# Side-chain replacements in a minibinder for RecX

The target is the bacterial regulatory protein RecX.

Target sequence: MQALSKTVYNSALEMLARREHSYLELTNKLAQQYQADDIEQALDKLKSQNYQSDQRFANEFVQMRFNQGKGSIKIAMDLKQRGIDNFDLSAYDFFALAKEVRVSKYGEVSPSNYKEKSKQQRFLQSRGFGFDEINCSFELSS

Starting binder sequence: SKEARLAELYNRLESLQKRVARLERKLAAVGDKDSDEANFLRRQIFLTKVLIELIKSKIEAVKAS

Here is the predicted structure of the unmutated complex.
């Protein structure tokens, strides 16, 4: 490992000691100060040591975002921006979450007119919920 | 200067040691030792201790220069 990539290694390790990071997230943050070859050498070593793991990052990220009330579309997009494609979200009930988020913000009573319903739909859309999840959030509890 | 570098490194070392102590208190408060939270805290403690040893090594190298 070149002397400069040892410096990159220490910088990346400090970030990982605070929380999990994806490989791509670290690459992008380190690119502000370091060269690509040095970053790759440092991160490949950290990955081989199991100090960096995309899988652990994705698991923590998804759970955190779900608990924050973020929808499946937003979570998938945020993961893709961090280099994680095709993460399986099926363990999370986004239909129930969309309902919970809507009711928490607006109350259990369904909107009385089109303008109010559209406002609530746009809010849920901004949280990243999909069309079917939003539509189901207006259905009566059973 | 050498003195300024050492002061910065010692401040960093102290900050990392305080972080380990804080994380260990959090881990001790976790009821389920096999939980995801406990596993996360143990990894954070481990990596922070690795970083502490790297800083200690750098301090010794600066002293010897």
């Amino acid at each position: 490992m070149q002397a400069l990539s040892k410096t990159v290694y220490n910088s990346a390790l400090e970030m990982l000691a605070r929380r999990e990071h994806s490989y791509l997230e670290l690459t992008n943050k380190l690119a502000q100060q370091y060269q690509a070859d040095d970053i790759e050498q440092a991160l490949d070593k950290l990955k081989s040591q199991n100090y960096q793991s995309d899988q652990r990052f994705a698991n923590e990220f998804v759970q955190m975002r779900f608990n924050q009330g973020k929808g499946s579309i937003k979570i998938a997009m945020d993961l893709k921006q961090r280099g994680i494609d095709n993460f399986d979200l099926s363990a999370y009930d986004f239909f129930a979450l969309a309902k919970e988020v809507r009711v928490s913000k607006y109350g259990e009573v369904s909107p009385s007119n089109y303008k109010e319903k559209s406002k609530q739909q746009r809010f849920l859309q901004s949280r990243g919920f999909g069309f079917d999840e939003i539509n189901c959030s207006f259905e009566l509890s059973s | 200067s050498k003195e300024a570098r050492l002061a910065e490194l010692y401040n960093r070392l102290e900050s990392l040691q305080k972080r380990v102590a804080r994380l260990e208190r959090k881990l001790a408060a976790v009821g389920d030792k096999d939980s995801d939270e406990a596993n996360f805290l143990r990894r954070q403690i481990f990596l922070t201790k690795v970083l502490i040893e790297l800083i200690k090594s750098k301090i010794e190298a600066v002293k010897a220069s």

All structures and binding outcomes here are computed predictions, and none has been measured.

## Around target Ala17 and Arg18

If Gln44Tyr is made in the starting binder, does predicted binding suffer?

Yes, it suffers badly. Gln44, in the binder's second helix, hydrogen-bonds to the backbone of target Ala17 and Arg18 and rests against Arg18. With tyrosine there, the mutant has no reliably predicted position on the target. A rigid ring probably cannot place a polar group where glutamine's amide meets the backbone. The starting design remains the current lead, the design on which the next mutant is built.

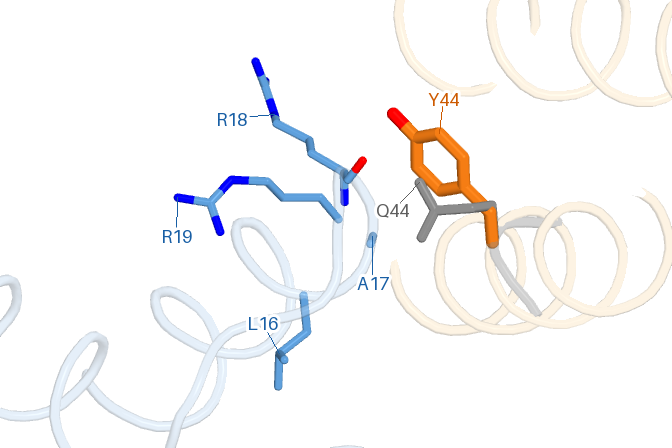
Gln44Tyr laid onto the earlier design's pose, with the old side chain gray, the new one orange, and target Leu16, Ala17, Arg18 and Arg19 blue. Dashes in these pictures mark polar contacts in a single prediction; only those that persist from model to model count as bonds in the text.

What does Thr48Phe do to the modelled strength of the complex?

It weakens the modelled complex. Thr48, a turn further along the second helix, only grazes target Ala17, and the mutant's placement is too uncertain to assign new contacts. Such a light touch need not mean spare room, and a phenyl ring may be too large here. Threonine stays.

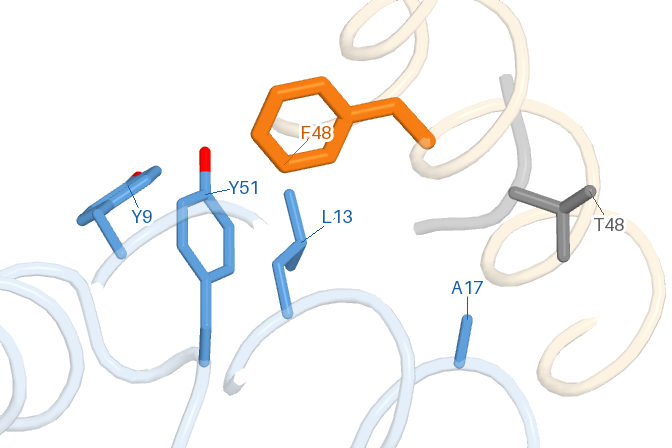
Thr48Phe with target Tyr9, Leu13, Ala17 and Tyr51.

Is Gln44Glu tolerated without loss of predicted affinity?

No, predicted affinity falls sharply, and no dependable binding arrangement emerges. Glutamate has nearly the shape of glutamine, but it carries a negative charge and cannot donate a hydrogen bond to a backbone carbonyl. Taken with the tyrosine mutant, this suggests that the target backbone at Ala17 and Arg18 calls for the amide itself. The binder keeps Gln44.

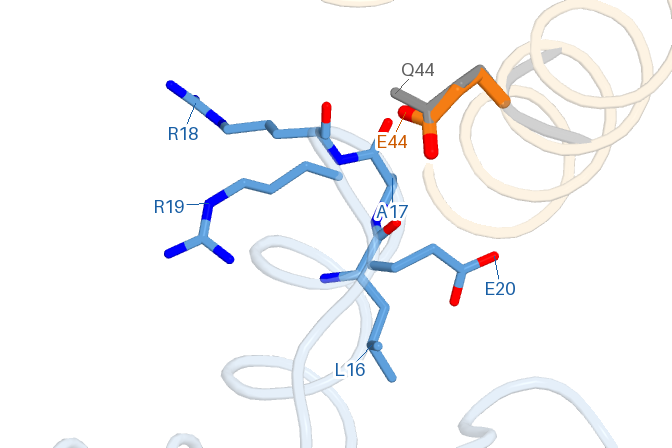
Gln44Glu laid onto the earlier design's pose, with target residues Leu16 through Glu20.

If the current lead acquires Arg12Lys, which way does computed binding move?

It moves upward. Arg12, in the binder's first helix, lies against target Glu14 and forms a salt bridge with it, but also sits near the positive charge of target Arg18. Lys12 keeps the salt bridge while losing both the packing and the close approach to Arg18. Reduced repulsion plausibly outweighs the lost packing. This mutant becomes the current lead.

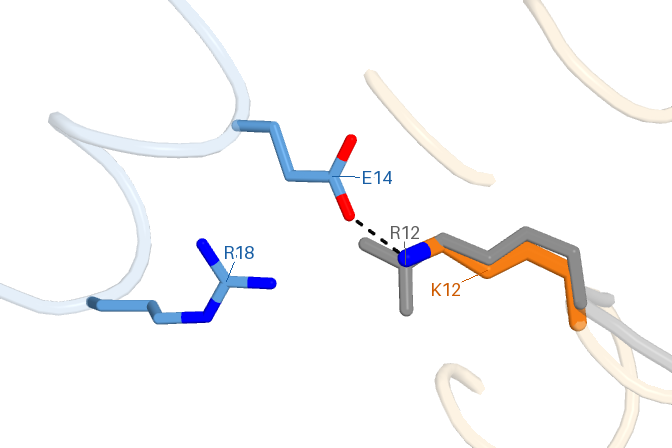
Arg12Lys with target Glu14 and Arg18.

## Facing target Glu20 and Leu13

Does Arg43Glu reduce predicted binding to the target?

Yes, the predicted reduction is large. Arg43, in the binder's second helix, forms a salt bridge with target Glu20, hydrogen-bonds to the backbone of target Asn50, and leans on target Arg56 despite their shared charge. The mutant cannot be placed with confidence. Glutamate might seem a better neighbour for Arg56, but it would give up the bridge and face Glu20 with a like charge. Arg43 is retained.

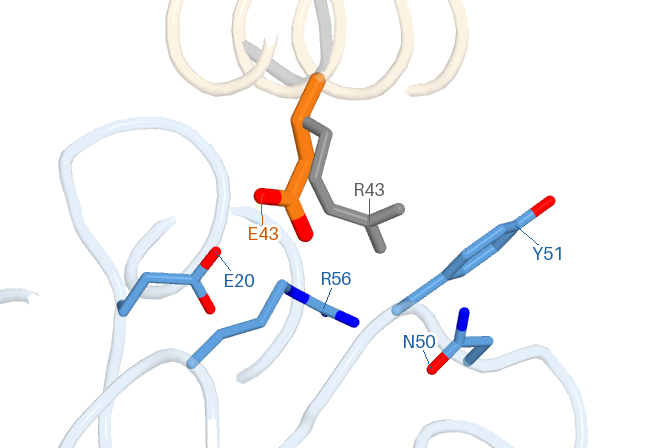
Arg43Glu with target Glu20, Asn50, Tyr51 and Arg56.

If Leu51Phe is made, is binding expected to suffer?

Yes, it is expected to suffer greatly. Leu51, in the second helix of the current lead, nestles against target Leu13 and Glu14, whereas the mutant yields no trustworthy complex. Both side chains are hydrophobic, so the likely difficulty is fitting a broad, flat ring into a space that suits leucine. The replacement is dropped.

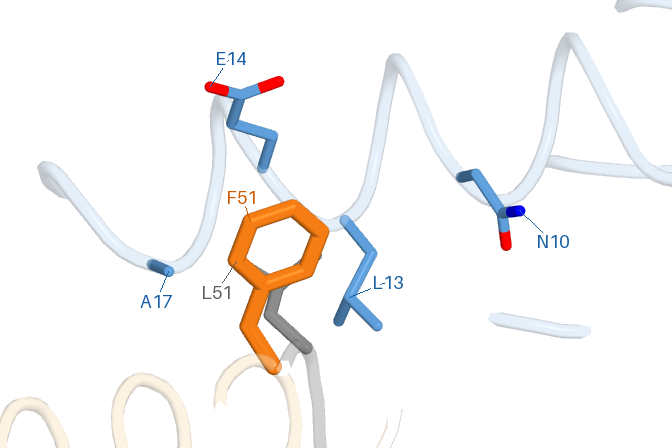
Leu51Phe with target Asn10, Leu13, Glu14 and Ala17.

What does Arg43Ser do to the computed strength of the complex?

It weakens the computed complex severely and leaves the binder's position unresolved. Serine is polar but probably too short to reach arginine's partners, target Glu20 and the Asn50 backbone. Since serine adds no negative charge, repulsion from Glu20 cannot explain both mutants at this position, while loss of arginine's contacts can. The current lead is unchanged.

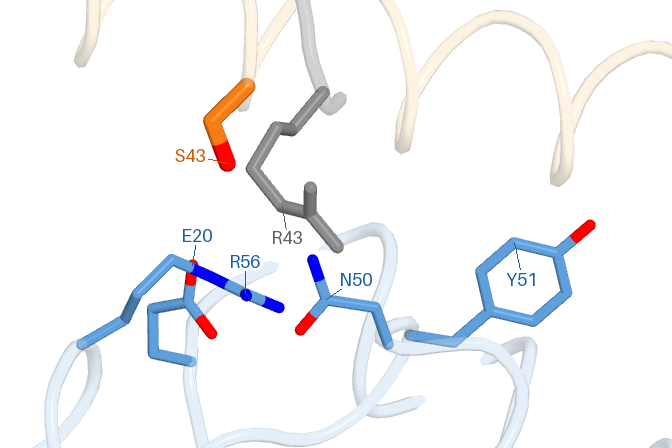
Arg43Ser with target Glu20, Asn50, Tyr51 and Arg56.

Can the binder take Arg43Gly without losing modelled affinity?

No, modelled affinity drops steeply, with no convincing fit to the target. Glycine removes the side chain that pairs with target Glu20 and may also loosen the helix. Glutamate, serine and glycine all remove the positive charge beside target Arg56, yet all fare much worse, so arginine's contacts appear to be well worth that repulsion. Arg43 stays.

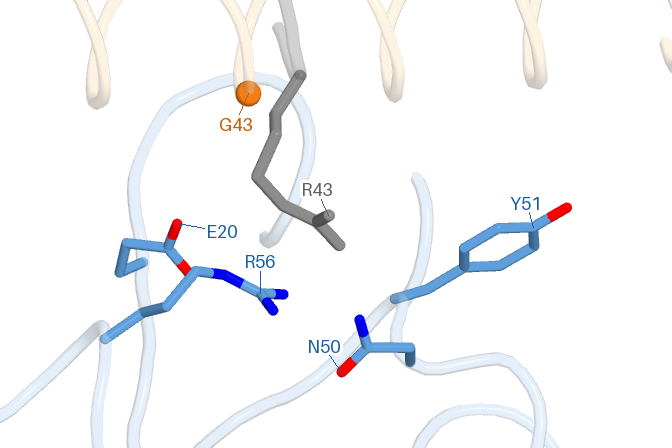
Arg43Gly with target Glu20, Asn50, Tyr51 and Arg56.

## The periphery and the binder's first helix

Suppose the current lead acquires Lys58Glu: which way does predicted binding move?

Predicted binding rises. Position 58 lies toward the end of the binder's second helix, and neither lysine nor glutamate makes a lasting contact with the target there. The contacts therefore do not explain the gain, although a charge reversal could act through longer-range electrostatics or within the binder itself. Glu58 joins Lys12 in the current lead.

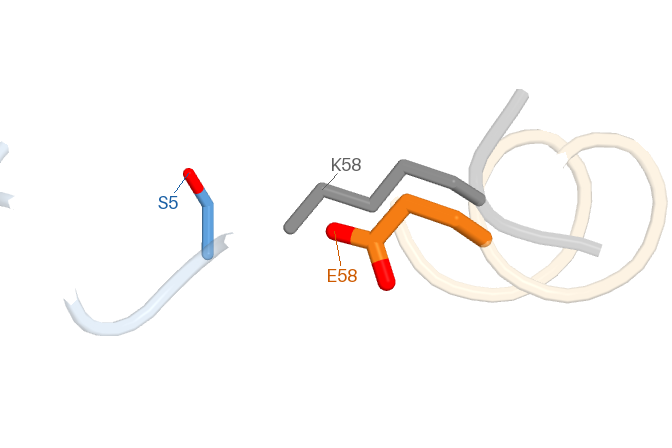
Lys58Glu with target Ser5.

Does Lys12Tyr reduce computed binding?

No, computed binding holds about level. The salt bridge from binder Lys12 to target Glu14 gives way to a hydrogen bond from tyrosine, which also rests against target Ala3. Elsewhere, binder Ile55 gains contact with target Leu4, while binder Val50 loses contact with target Leu13. These exchanges may roughly cancel, and they suggest that Glu14 can accept a neutral partner. The current lead keeps Lys12.

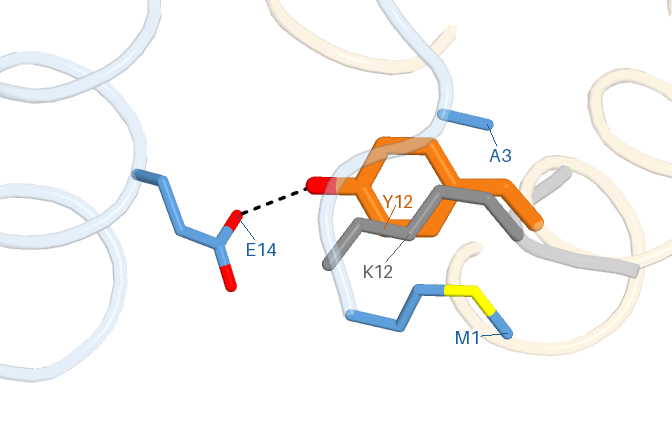
Lys12Tyr with target Met1, Ala3 and Glu14.

If Arg19Ile is made in the binder, does modelled binding suffer?

No, it stays roughly steady in the model. Binder Arg19, in the first helix, only brushes target Ala17 and Arg18 in the current lead, and isoleucine makes no persistent contact. There seems to be little to lose here, and removing a positive charge near target Arg18 does not automatically help. The replacement is not carried forward.

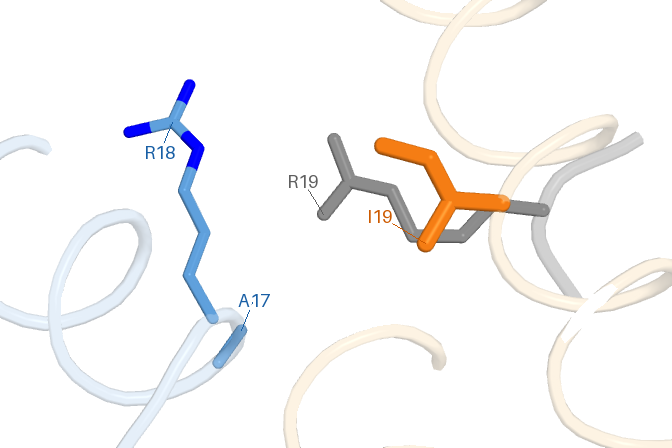
Binder Arg19Ile with target Ala17 and Arg18.

## The hydrophobic patch around target Tyr51

What does Phe46Trp do to the predicted strength of the complex?

It lowers the predicted strength. Phe46, in the binder's second helix, sits against target Tyr51, and tryptophan does the same. The mutant even gains packing between binder Arg19 and target Arg18, so the contacts alone do not account for the decline. The larger indole may simply fit Tyr51 less comfortably. Phe46 is kept.

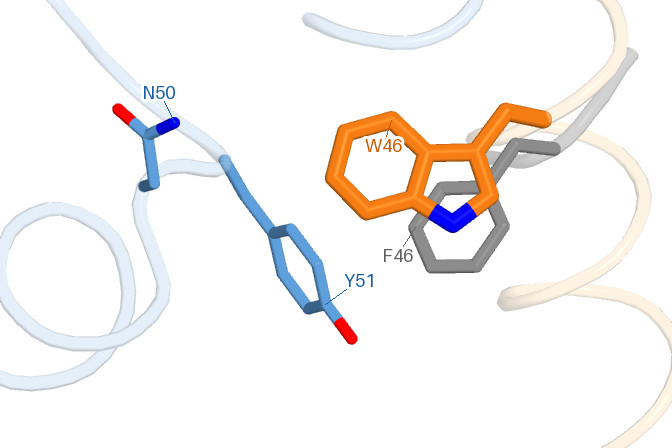
Phe46Trp with target Asn50 and Tyr51.

Is Leu47Ile tolerated without loss of computed affinity?

No, the computed loss is large. Leu47, in the binder's second helix, fits among target Leu13, Leu16, Ala17 and Tyr51, while the mutant has no well-supported bound position. Isoleucine matches leucine in size and is similarly hydrophobic, but it branches closer to the backbone. This patch therefore appears to be sensitive to shape. Leucine remains in the current lead.

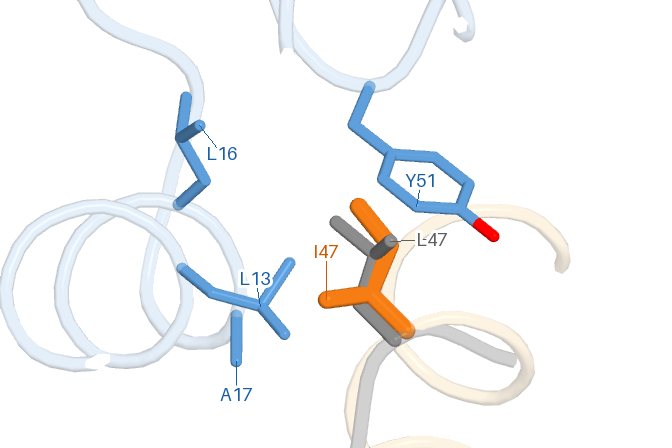
Leu47Ile with target Leu13, Leu16, Ala17 and Tyr51.

If the current lead acquires Leu47Trp, which way is binding expected to move?

It is expected to move far downward. The prediction again fails to settle on a credible complex, so tryptophan's contacts are unknown. Its indole is probably too bulky for the space among target Leu13, Leu16, Ala17 and Tyr51. Both replacements here are consistent with a close fit around leucine, which is retained.

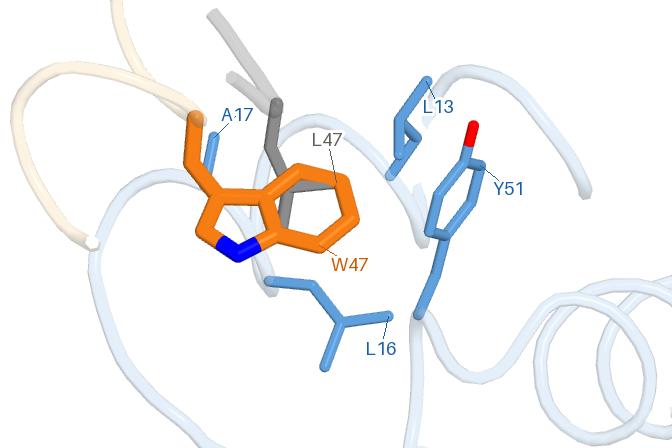
Leu47Trp with target Leu13, Leu16, Ala17 and Tyr51.

## The edges near target Ser5 and Glu60

Does Arg5Lys reduce predicted binding to the target?

No, predicted binding is about the same. Position 5, early in the binder's first helix, has no sustained contact with the target as either arginine or lysine. The replacement also preserves the positive charge, so the target probably encounters much the same surface. Arg5 stays.

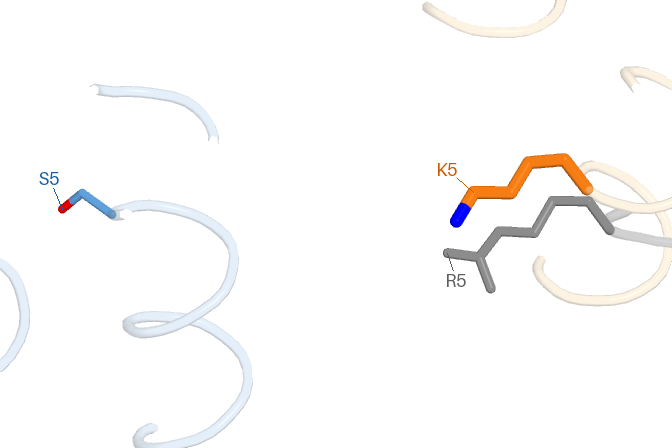
Arg5Lys with target Ser5.

If Phe40Ile is made, does computed binding suffer?

No, computed binding improves. Phe40, in the binder's second helix, lies against target Arg19 and Glu60, whereas Ile40 only skims Glu60. Reduced contact does not itself explain a gain. One possibility is that a large aromatic ring sits awkwardly between these charged residues, and a smaller side chain leaves them better exposed to water. Ile40 is carried forward.

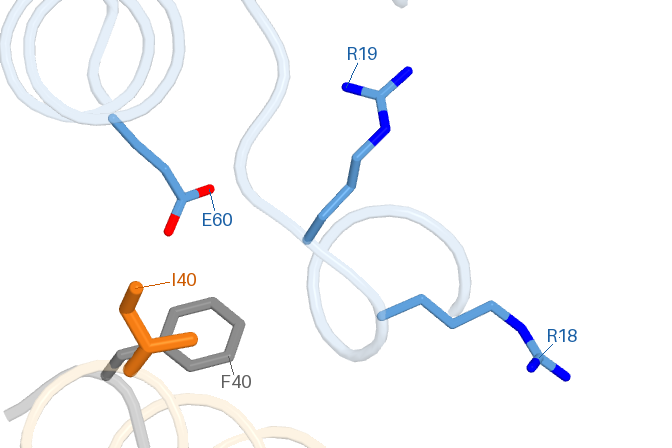
Phe40Ile with target Arg18, Arg19 and Glu60.

## The interface as a whole

The best design overall combines Arg12Lys, Phe40Ile and Lys58Glu. It is predicted to bind far better than the starting design, and its interface is modelled with confidence.

Final binder sequence: SKEARLAELYNKLESLQKRVARLERKLAAVGDKDSDEANILRRQIFLTKVLIELIKSEIEAVKAS

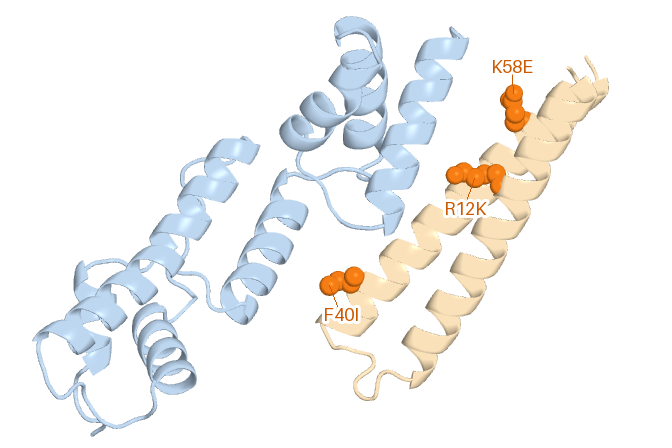
The whole final complex, with the target pale blue, the binder pale orange, and the side chains that differ from the start shown as orange spheres.

The predictions favor a binder whose second helix presents closely fitted hydrophobic side chains. Binder Leu47 sits among target Leu13, Leu16, Ala17 and Tyr51, flanked by binder Phe46 on target Tyr51 and binder Leu51 on target Leu13 and Glu14. Binder Val50 and Leu54 extend this surface to target Leu13 and Tyr9, respectively, although no mutant replaces them.

The favored polar groups on the binder are an arginine at 43 to pair with target Glu20, a glutamine at 44 to hydrogen-bond to the backbone of target Arg18, and a partner at 12 for target Glu14. Lysine fills that role better than arginine, and tyrosine does about as well as lysine. At the binder's margins, isoleucine is preferred to phenylalanine at 40 and glutamate to lysine at 58, for reasons the contacts leave open, while the replacements at 5 and 19 make little difference.

The predictions argue against removing binder Arg43 or Gln44, adding aromatic bulk at binder positions 46, 47, 48 or 51, and changing even the branching of Leu47. They favor keeping this central set intact and adjusting charge and size around its edges.